# Recognition of a DUF3368 protein by a nanobody

A phenylalanine on a β-strand marked the site where a nanobody was modelled against its target, a DUF3368 domain-containing protein from Cyanobacteriota. Around the ring lay another strand, the end of a helix and a glutamate-rich loop.

Target sequence: MNYQSSIVCDTGPLISLEKIKNGYQFINQLYNQIFVPKIVIEELYRGQFANWDDYKYFYSVGDCLKIVEEELETLPILEILDNGEKQAIQLAYQLQLPLLIEEEKGRKIAQQLGLKFSGIAGQILKANRENLITSEEAKKKLGELLNNGRIGQKMYNELANAIL

Starting nanobody: QVQLQESGGGLVQPGGSLRLSCAASGFTIGDNFMYWVRQAPEKGLEWVSTINPGNGAKYYKESVKGRFTVSRDNAKNTLYLQMNSLKPEDAAQYYCATLYEDSTTYAKAYRGQGTQVTVSS

Here is the predicted structure of the unmutated complex.
Amino acid sequence: MNYQSSIVCDTGPLISLEKIKNGYQFINQLYNQIFVPKIVIEELYRGQFANWDDYKYFYSVGDCLKIVEEELETLPILEILDNGEKQAIQLAYQLQLPLLIEEEKGRKIAQQLGLKFSGIAGQILKANRENLITSEEAKKKLGELLNNGRIGQKMYNELANAIL
Amino acid sequence: QVQLQESGGGLVQPGGSLRLSCAASGFTIGDNFMYWVRQAPEKGLEWVSTINPGNGAKYYKESVKGRFTVSRDNAKNTLYLQMNSLKPEDAAQYYCATLYEDSTTYAKAYRGQGTQVTVSS
């Protein structure tokens, strides 16, 4: 097991992966373990599917996600966040893993805790720099995020111009 | 059955030292994230230190860096926390913990009952 390629993920980035063709296969090229609190899993499938297995089948999740079943006691600084963000940040903090998180308030607190964090757009650039995907593939994935409202045009232009 | 049992807590003066031990059974500590957390009155659970199962990399909360050392003895299946230059703010119940992978899909956090560290002025 390669624990140097492990990461913790909040709901927002998983929704962003839903908007990318083969999003879960894409992110699994970067990380062989993606830890997700159980409450985040519940946020994902409720309203779309009857159960988690239906979600996994539809989005071809496979064994990409490792579900952390127990809720952790969280630091007081986290109390202003929703339950999914509290659990994801607390988990990343305790394991000292990087965090996928896209919401601004959660990101500010993650920064205050000294966590490394990123969003899916940043992971697309990382995958390109690591030669896991081509520049054409990276720009296409960024376009899918833009077209589905996950990033704005300004961010798309900045990130696409950073791809060589 | 995953079990963790902490020992080595006690009363020390400021500047003193203690070595905490955590005996683990039901799993192999070298294959799992092992970490120390602590809980003081009026505070929630606070992360202290982690040792990575892969390469054995060690991480520390900023306030304990240089004073605390986490280590493990895989042959004894035991985790340690050497605490030097103890301060009153280090007084807490200390827990050994693991994120144990029950299956390919699930992981569960386990912790012991804890051991009390008291730093008297």

All structures and outcomes described here were computed rather than measured. Residues are numbered sequentially along each chain, not by an antibody scheme, and CDR1 to CDR3 denote the nanobody's binding loops. Every substitution was made in the nanobody, and each mutant was built on and compared with the baseline, the best design up to that point.

## 1. p.Glu101Arg

Glu101 in CDR3 formed a salt bridge with target Lys66 and a hydrogen bond with target Gln33. Arginine was predicted to impair binding severely, and the starting design was kept. The mutant could not be placed reliably on the target, perhaps because a positive charge now faced the lysine.

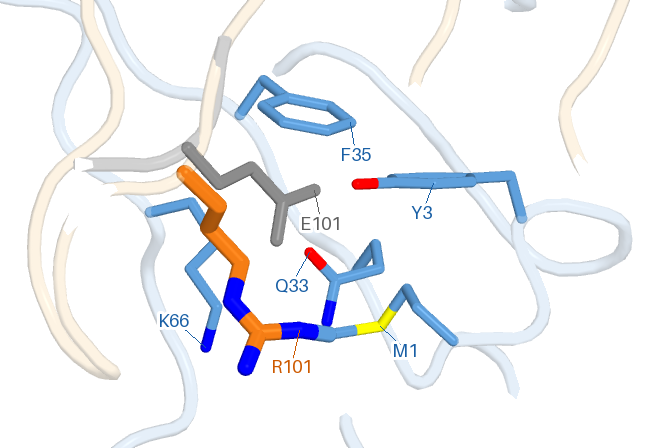
The p.Glu101Arg substitution, with the old side chain gray, the new one orange, and target residues including Gln33 and Lys66 blue. Throughout, dashed lines are the polar contacts of just the one model drawn; the text goes by what most predictions agree on, which may be fewer bonds.

## 2. p.Tyr35Arg

The nanobody's Tyr35, in CDR1, rested against Gln94 and Leu95 of the target helix. Given arginine, the mutant was expected to fall short of the baseline in binding. Its position on the target was uncertain, but a flexible, charged chain plausibly covered the leucine less well than a ring.

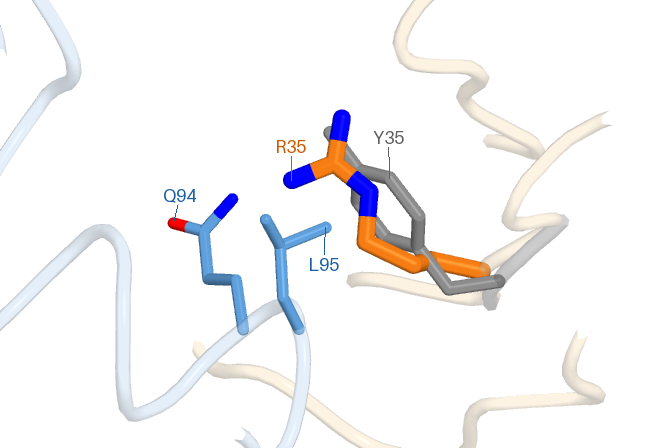
The p.Tyr35Arg substitution beside target Gln94 and Leu95.

## 3. p.Phe33Leu

Phe33 in CDR1 nestled among target Tyr3, Phe35, Leu95 and Leu97. The computed effect of leucine on binding was a large reduction. No dependable complex emerged, suggesting that this hydrophobic cluster needed the breadth of an aromatic ring as well as a nonpolar partner.

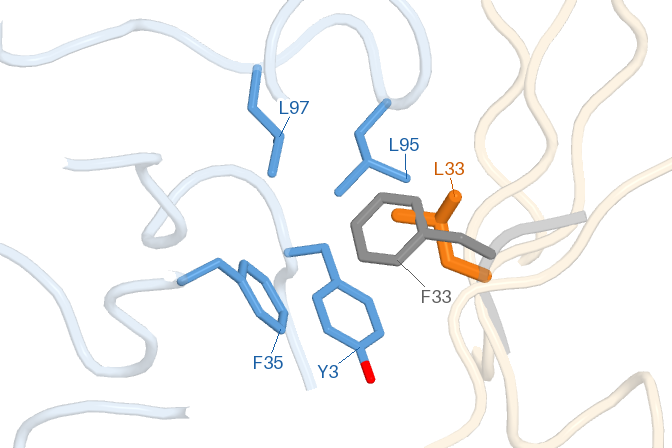
The p.Phe33Leu substitution among target Tyr3, Phe35, Leu95 and Leu97.

## 4. p.Ser103Tyr

Ser103 in CDR3 hydrogen-bonded through its backbone to target Lys66. Tyrosine was predicted to weaken binding greatly. The model gave no trustworthy arrangement; the bulky ring may have disturbed the shape of the loop.

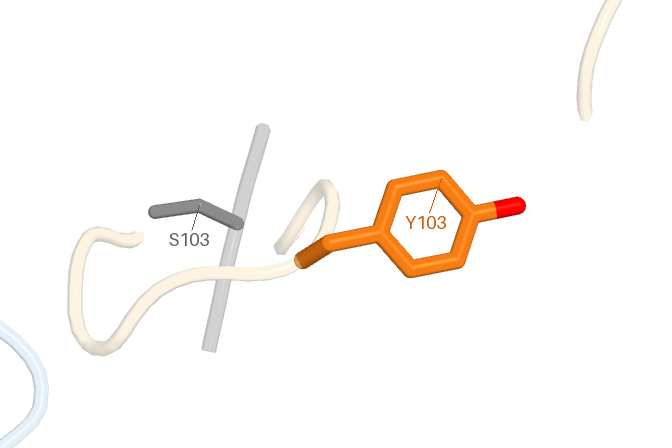
The p.Ser103Tyr substitution, with no target residue near enough to draw.

## 5. p.Glu101Leu and p.Lys108Arg

Two CDR3 residues changed together: Glu101, the partner of target Gln33 and Lys66, became leucine, and Lys108, which lay against target Glu70, became arginine. This mutant was expected to surpass the baseline in binding, and both substitutions were carried forward.

Leu101 met target Tyr3 and Phe35, while Arg108 kept the Glu70 contact and formed a salt bridge with target Glu69. The nanobody's Asp102 no longer sat near the like charge of Glu69, and its Ala107 lost contact with Lys66. Both nonpolar burial and better charge pairing may have helped, but neither substitution was tested alone.

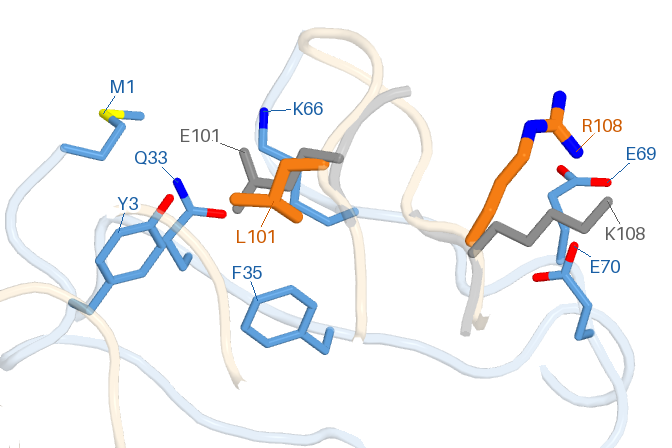
The p.Glu101Leu and p.Lys108Arg substitutions with target Tyr3, Phe35, Lys66, Glu69 and Glu70.

## 6. p.Ser103Tyr

In the new baseline, Ser103 only grazed target Lys66. The predicted effect of tyrosine on binding was again a reduction, though a less severe one. The ring found no lasting partner. Nanobody Thr105 gained contact with target Asp63, but nanobody Asp31 and Pro53 both lost target Tyr3, hinting at an indirect shift in the fit.

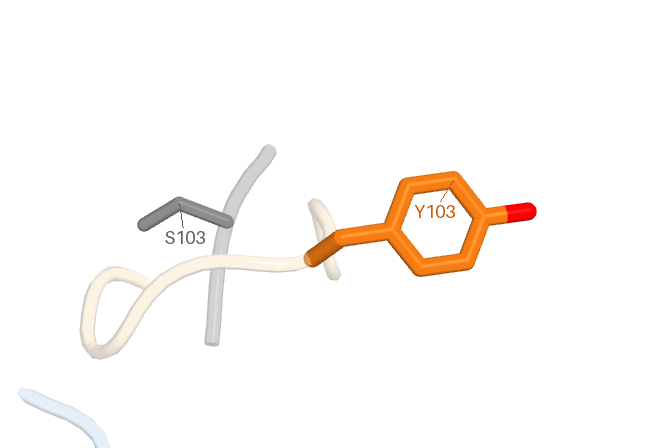
The p.Ser103Tyr substitution, with no target residue within drawing range.

## 7. p.Ile29Val

Ile29 in CDR1 made no consistent contact with the target. Shortening it to valine was predicted to make no real difference to binding, so isoleucine stayed. Valine likewise lacked a partner, which probably explained the indifference.

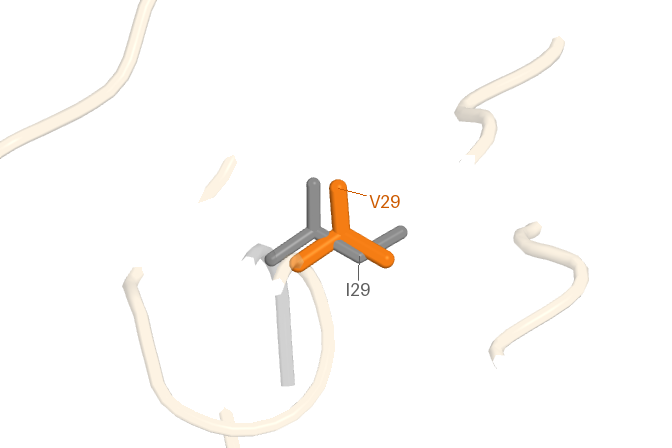
The p.Ile29Val substitution, with no target residue close enough to show.

## 8. p.Phe33Gln

Glutamine replaced the CDR1 ring that touched target Tyr3, Phe35, Leu95 and Leu97. The mutant was expected to bind far less well than the baseline. Gln33 merely brushed Leu95, and nanobody Asp31 lost its backbone hydrogen bond to Tyr3, although nanobody Lys61 gained a bond to target Tyr93. Like leucine, the polar amide apparently could not span the cluster as phenylalanine did.

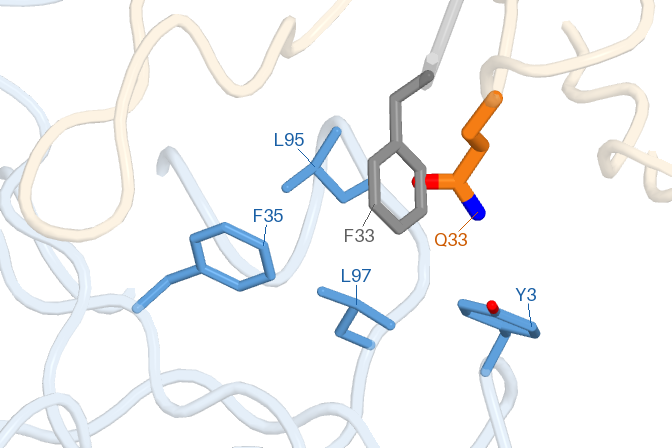
The p.Phe33Gln substitution among target Tyr3, Phe35, Leu95 and Leu97.

## 9. p.Leu99Phe

Leu99 in CDR3 fitted between target Phe35, Val68 and Leu95. The modelled effect of phenylalanine was a large loss of binding. The complex could no longer be predicted with confidence, possibly because the rigid ring overfilled the space between strands and helix.

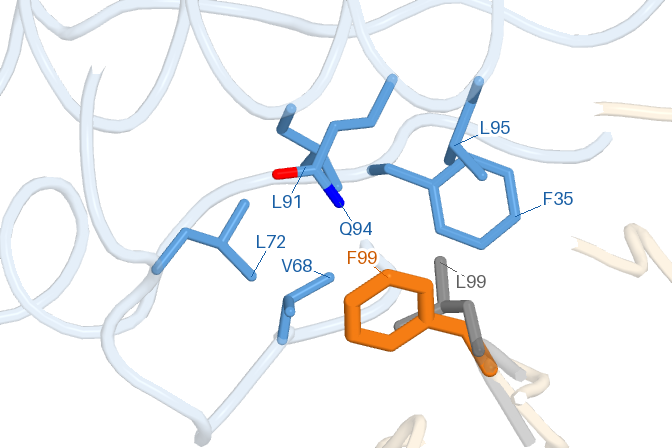
The p.Leu99Phe substitution with target Phe35, Val68, Leu72, Leu91 and Leu95.

## 10. p.Thr104Lys and p.Ala107Trp

In CDR3, the backbone of Thr104 bonded to target Lys66, while Ala107 touched target Phe35 and paired, backbone to backbone, with target Ile67 and Glu69. Lysine and tryptophan together were predicted to impair binding severely. No reliable placement resulted. Tryptophan may have crowded the strand pairing, or lysine repelled Lys66; their effects could not be separated.

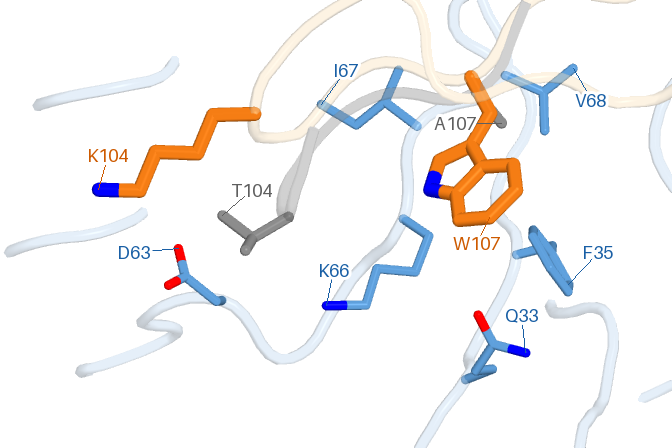
The p.Thr104Lys and p.Ala107Trp substitutions with target Phe35, Asp63, Lys66 and Ile67.

## 11. p.Ala109Val

Ala109 in CDR3 lay against target Glu70 and hydrogen-bonded to it through the backbone. Given valine, the mutant was expected to bind better than the baseline, which it replaced. Val109 reached target Leu72, and the added nonpolar contact may have outweighed several losses: nanobody Asp31 and Trp47 gave up hydrogen bonds to target Tyr3 and Gln94, respectively, and nanobody Phe33 parted from target Leu95.

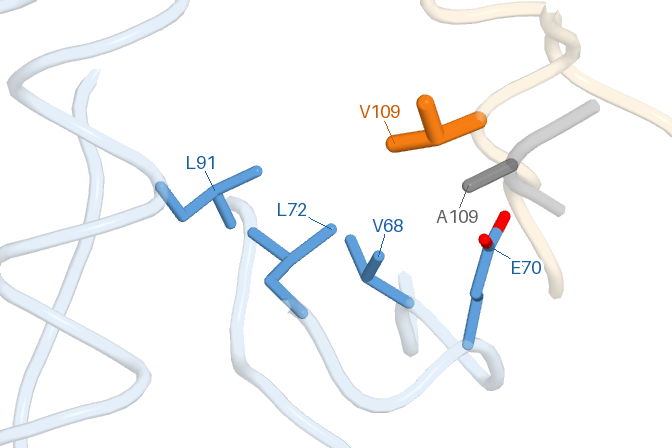
The p.Ala109Val substitution with target Val68, Glu70, Leu72 and Leu91.

## 12. p.Thr104Glu

Thr104 held target Lys66 by a backbone hydrogen bond. The computed effect of glutamate on binding was neutral, and threonine was retained. The bond survived, as it did not require a particular side chain. Glu104 approached the like charge of target Asp63, a cost perhaps offset by renewed contacts from nanobody Phe33 and Trp47.

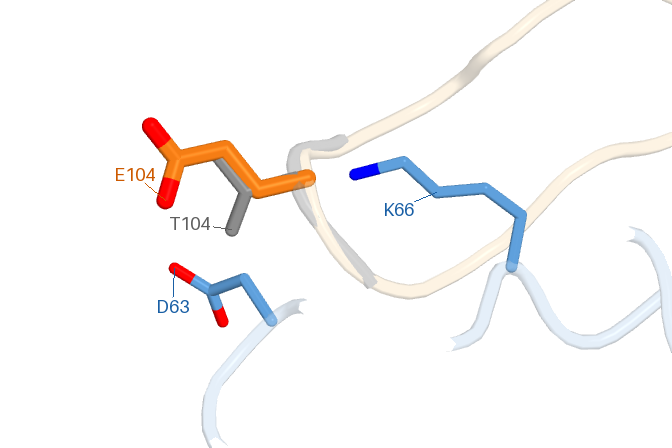
The p.Thr104Glu substitution beside target Asp63 and Lys66.

## 13. p.Ala107Phe

Ala107, which touched target Phe35 and paired with the backbone of Ile67 and Glu69, was now changed alone. Phenylalanine was predicted to impair binding greatly.

The pairing persisted, the ring contacted target Tyr3, Phe35, Lys66 and Val68, and contacts were gained at the target helix. However, nanobody Leu101 and Thr104 lost their hold on Lys66, and Thr105 no longer rested on Ile67. The ring probably won its contacts by displacing its CDR3 neighbours.

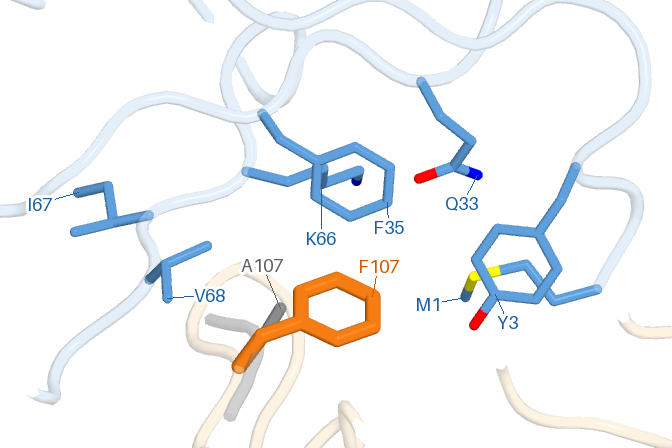
The p.Ala107Phe substitution with target Tyr3, Phe35, Lys66, Ile67 and Val68.

## 14. p.Asn52His

Asn52 in CDR2 had no stable partner on the target. Given histidine, the mutant was expected to far surpass the baseline in binding, and it became the new baseline.

His52 hydrogen-bonded to the backbone of target Leu95 and Gln96. Nanobody Phe33 regained target Phe35 and Leu95, and Trp47 recovered its bond to the target backbone at Gln94. Meanwhile, nanobody Gln39, Ala107 and Val109 lost contacts with target Glu73, Phe35 and Leu72, respectively. The imidazole likely reached backbone groups at the helix end that the shorter asparagine could not.

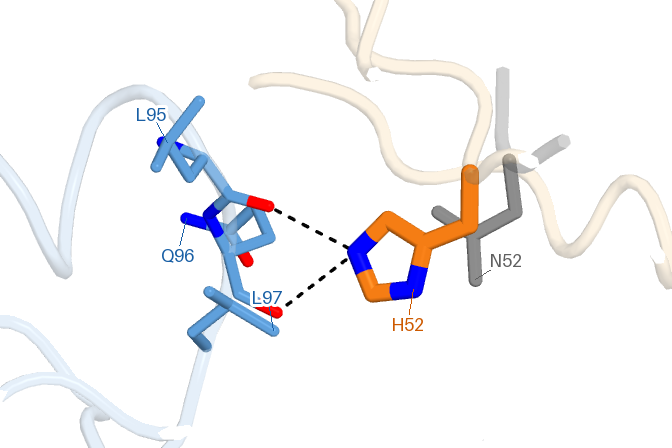
The p.Asn52His substitution beside target Leu95, Gln96 and Leu97.

## 15. p.Gly30Arg

Gly30 in CDR1 had no regular contact with the target. The predicted effect of arginine on binding was neutral, and glycine was kept. Even this long side chain found no partner, presumably remaining in solvent.

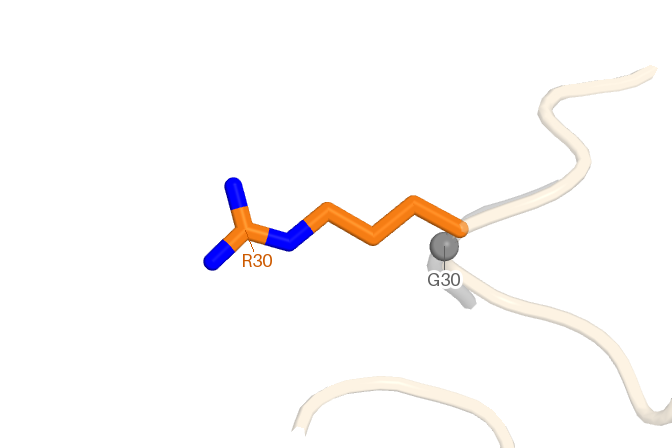
The p.Gly30Arg substitution, with no target residue near enough to draw.

## 16. p.Ile29Val

Ile29 still lacked a target partner in the baseline carrying His52. Valine was again predicted to leave binding about the same and was not adopted. It made no contact itself, and a new one between nanobody Asn55 and target Tyr3 apparently counted for little.

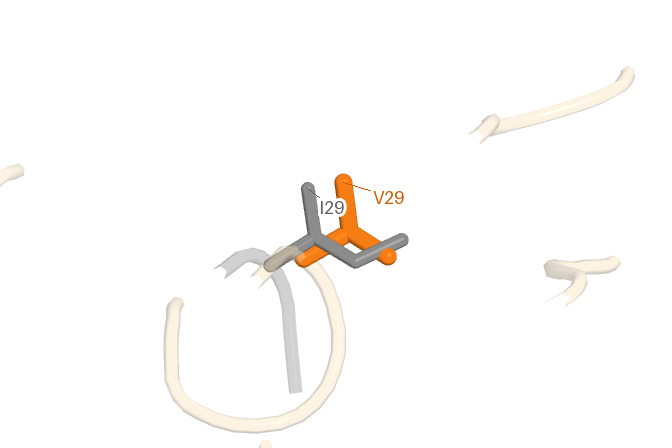
The p.Ile29Val substitution, with no target residue within drawing range.

## 17. p.Asp31Ser

Asp31 in CDR1 only skimmed target Tyr3. Given serine, the mutant was expected to equal the baseline in binding, so aspartate stayed. Ser31 formed a backbone hydrogen bond to Tyr3, but that bond had earlier been lost in an improved mutant and was probably dispensable.

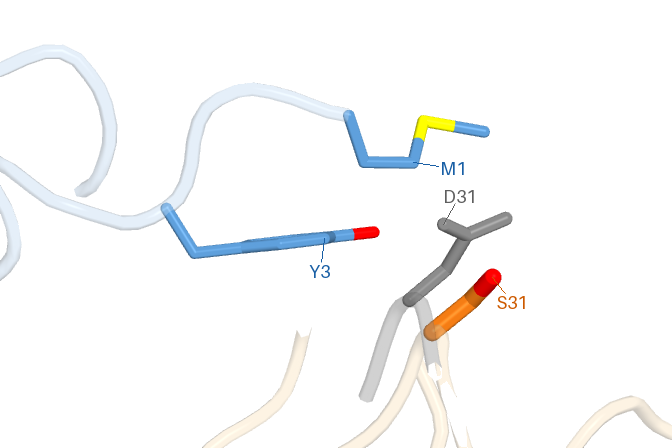
The p.Asp31Ser substitution beside target Met1 and Tyr3.

## The resulting design and the preferences of the site

The best design was mutant 14, which carried p.Asn52His, p.Glu101Leu, p.Lys108Arg and p.Ala109Val. Its interface was modelled with confidence, and it was predicted to bind far better than the starting nanobody.

Final sequence: QVQLQESGGGLVQPGGSLRLSCAASGFTIGDNFMYWVRQAPEKGLEWVSTIHPGNGAKYYKESVKGRFTVSRDNAKNTLYLQMNSLKPEDAAQYYCATLYLDSTTYARVYRGQGTQVTVSS

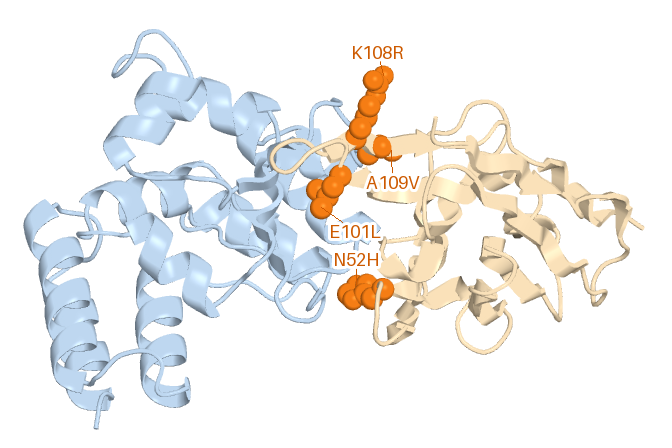
The whole final complex, with the target pale blue, the nanobody pale orange, and side chains that differ from the start as orange spheres.

The predictions favored a closely fitted hydrophobic core over target Phe35 and Leu95, supplied by an aromatic ring at nanobody position 33 and a leucine at 99. Beside it, nanobody Tyr35, Trp47 and Tyr59 covered the end of the target helix, while Trp47, Thr50 and His52 hydrogen-bonded to its backbone. On the other side, nanobody Thr105 and Ala107 paired with the target backbone at Ile67 and Glu69, an arrangement that appeared to need a small side chain at 107.

Valine was preferred to alanine at nanobody position 109. Leucine at 101 and arginine at 108 were favored as a pair, although in the final model Leu101 lay against target Lys66 and Arg108 was no longer among the contacts.

The substitutions tried at nanobody positions 29 to 31, and glutamate at 104, offered no predicted gain. The models argued against arginine at 35 or 101, tyrosine at 103, removal of the ring at 33, and aromatic bulk at 99 or 107.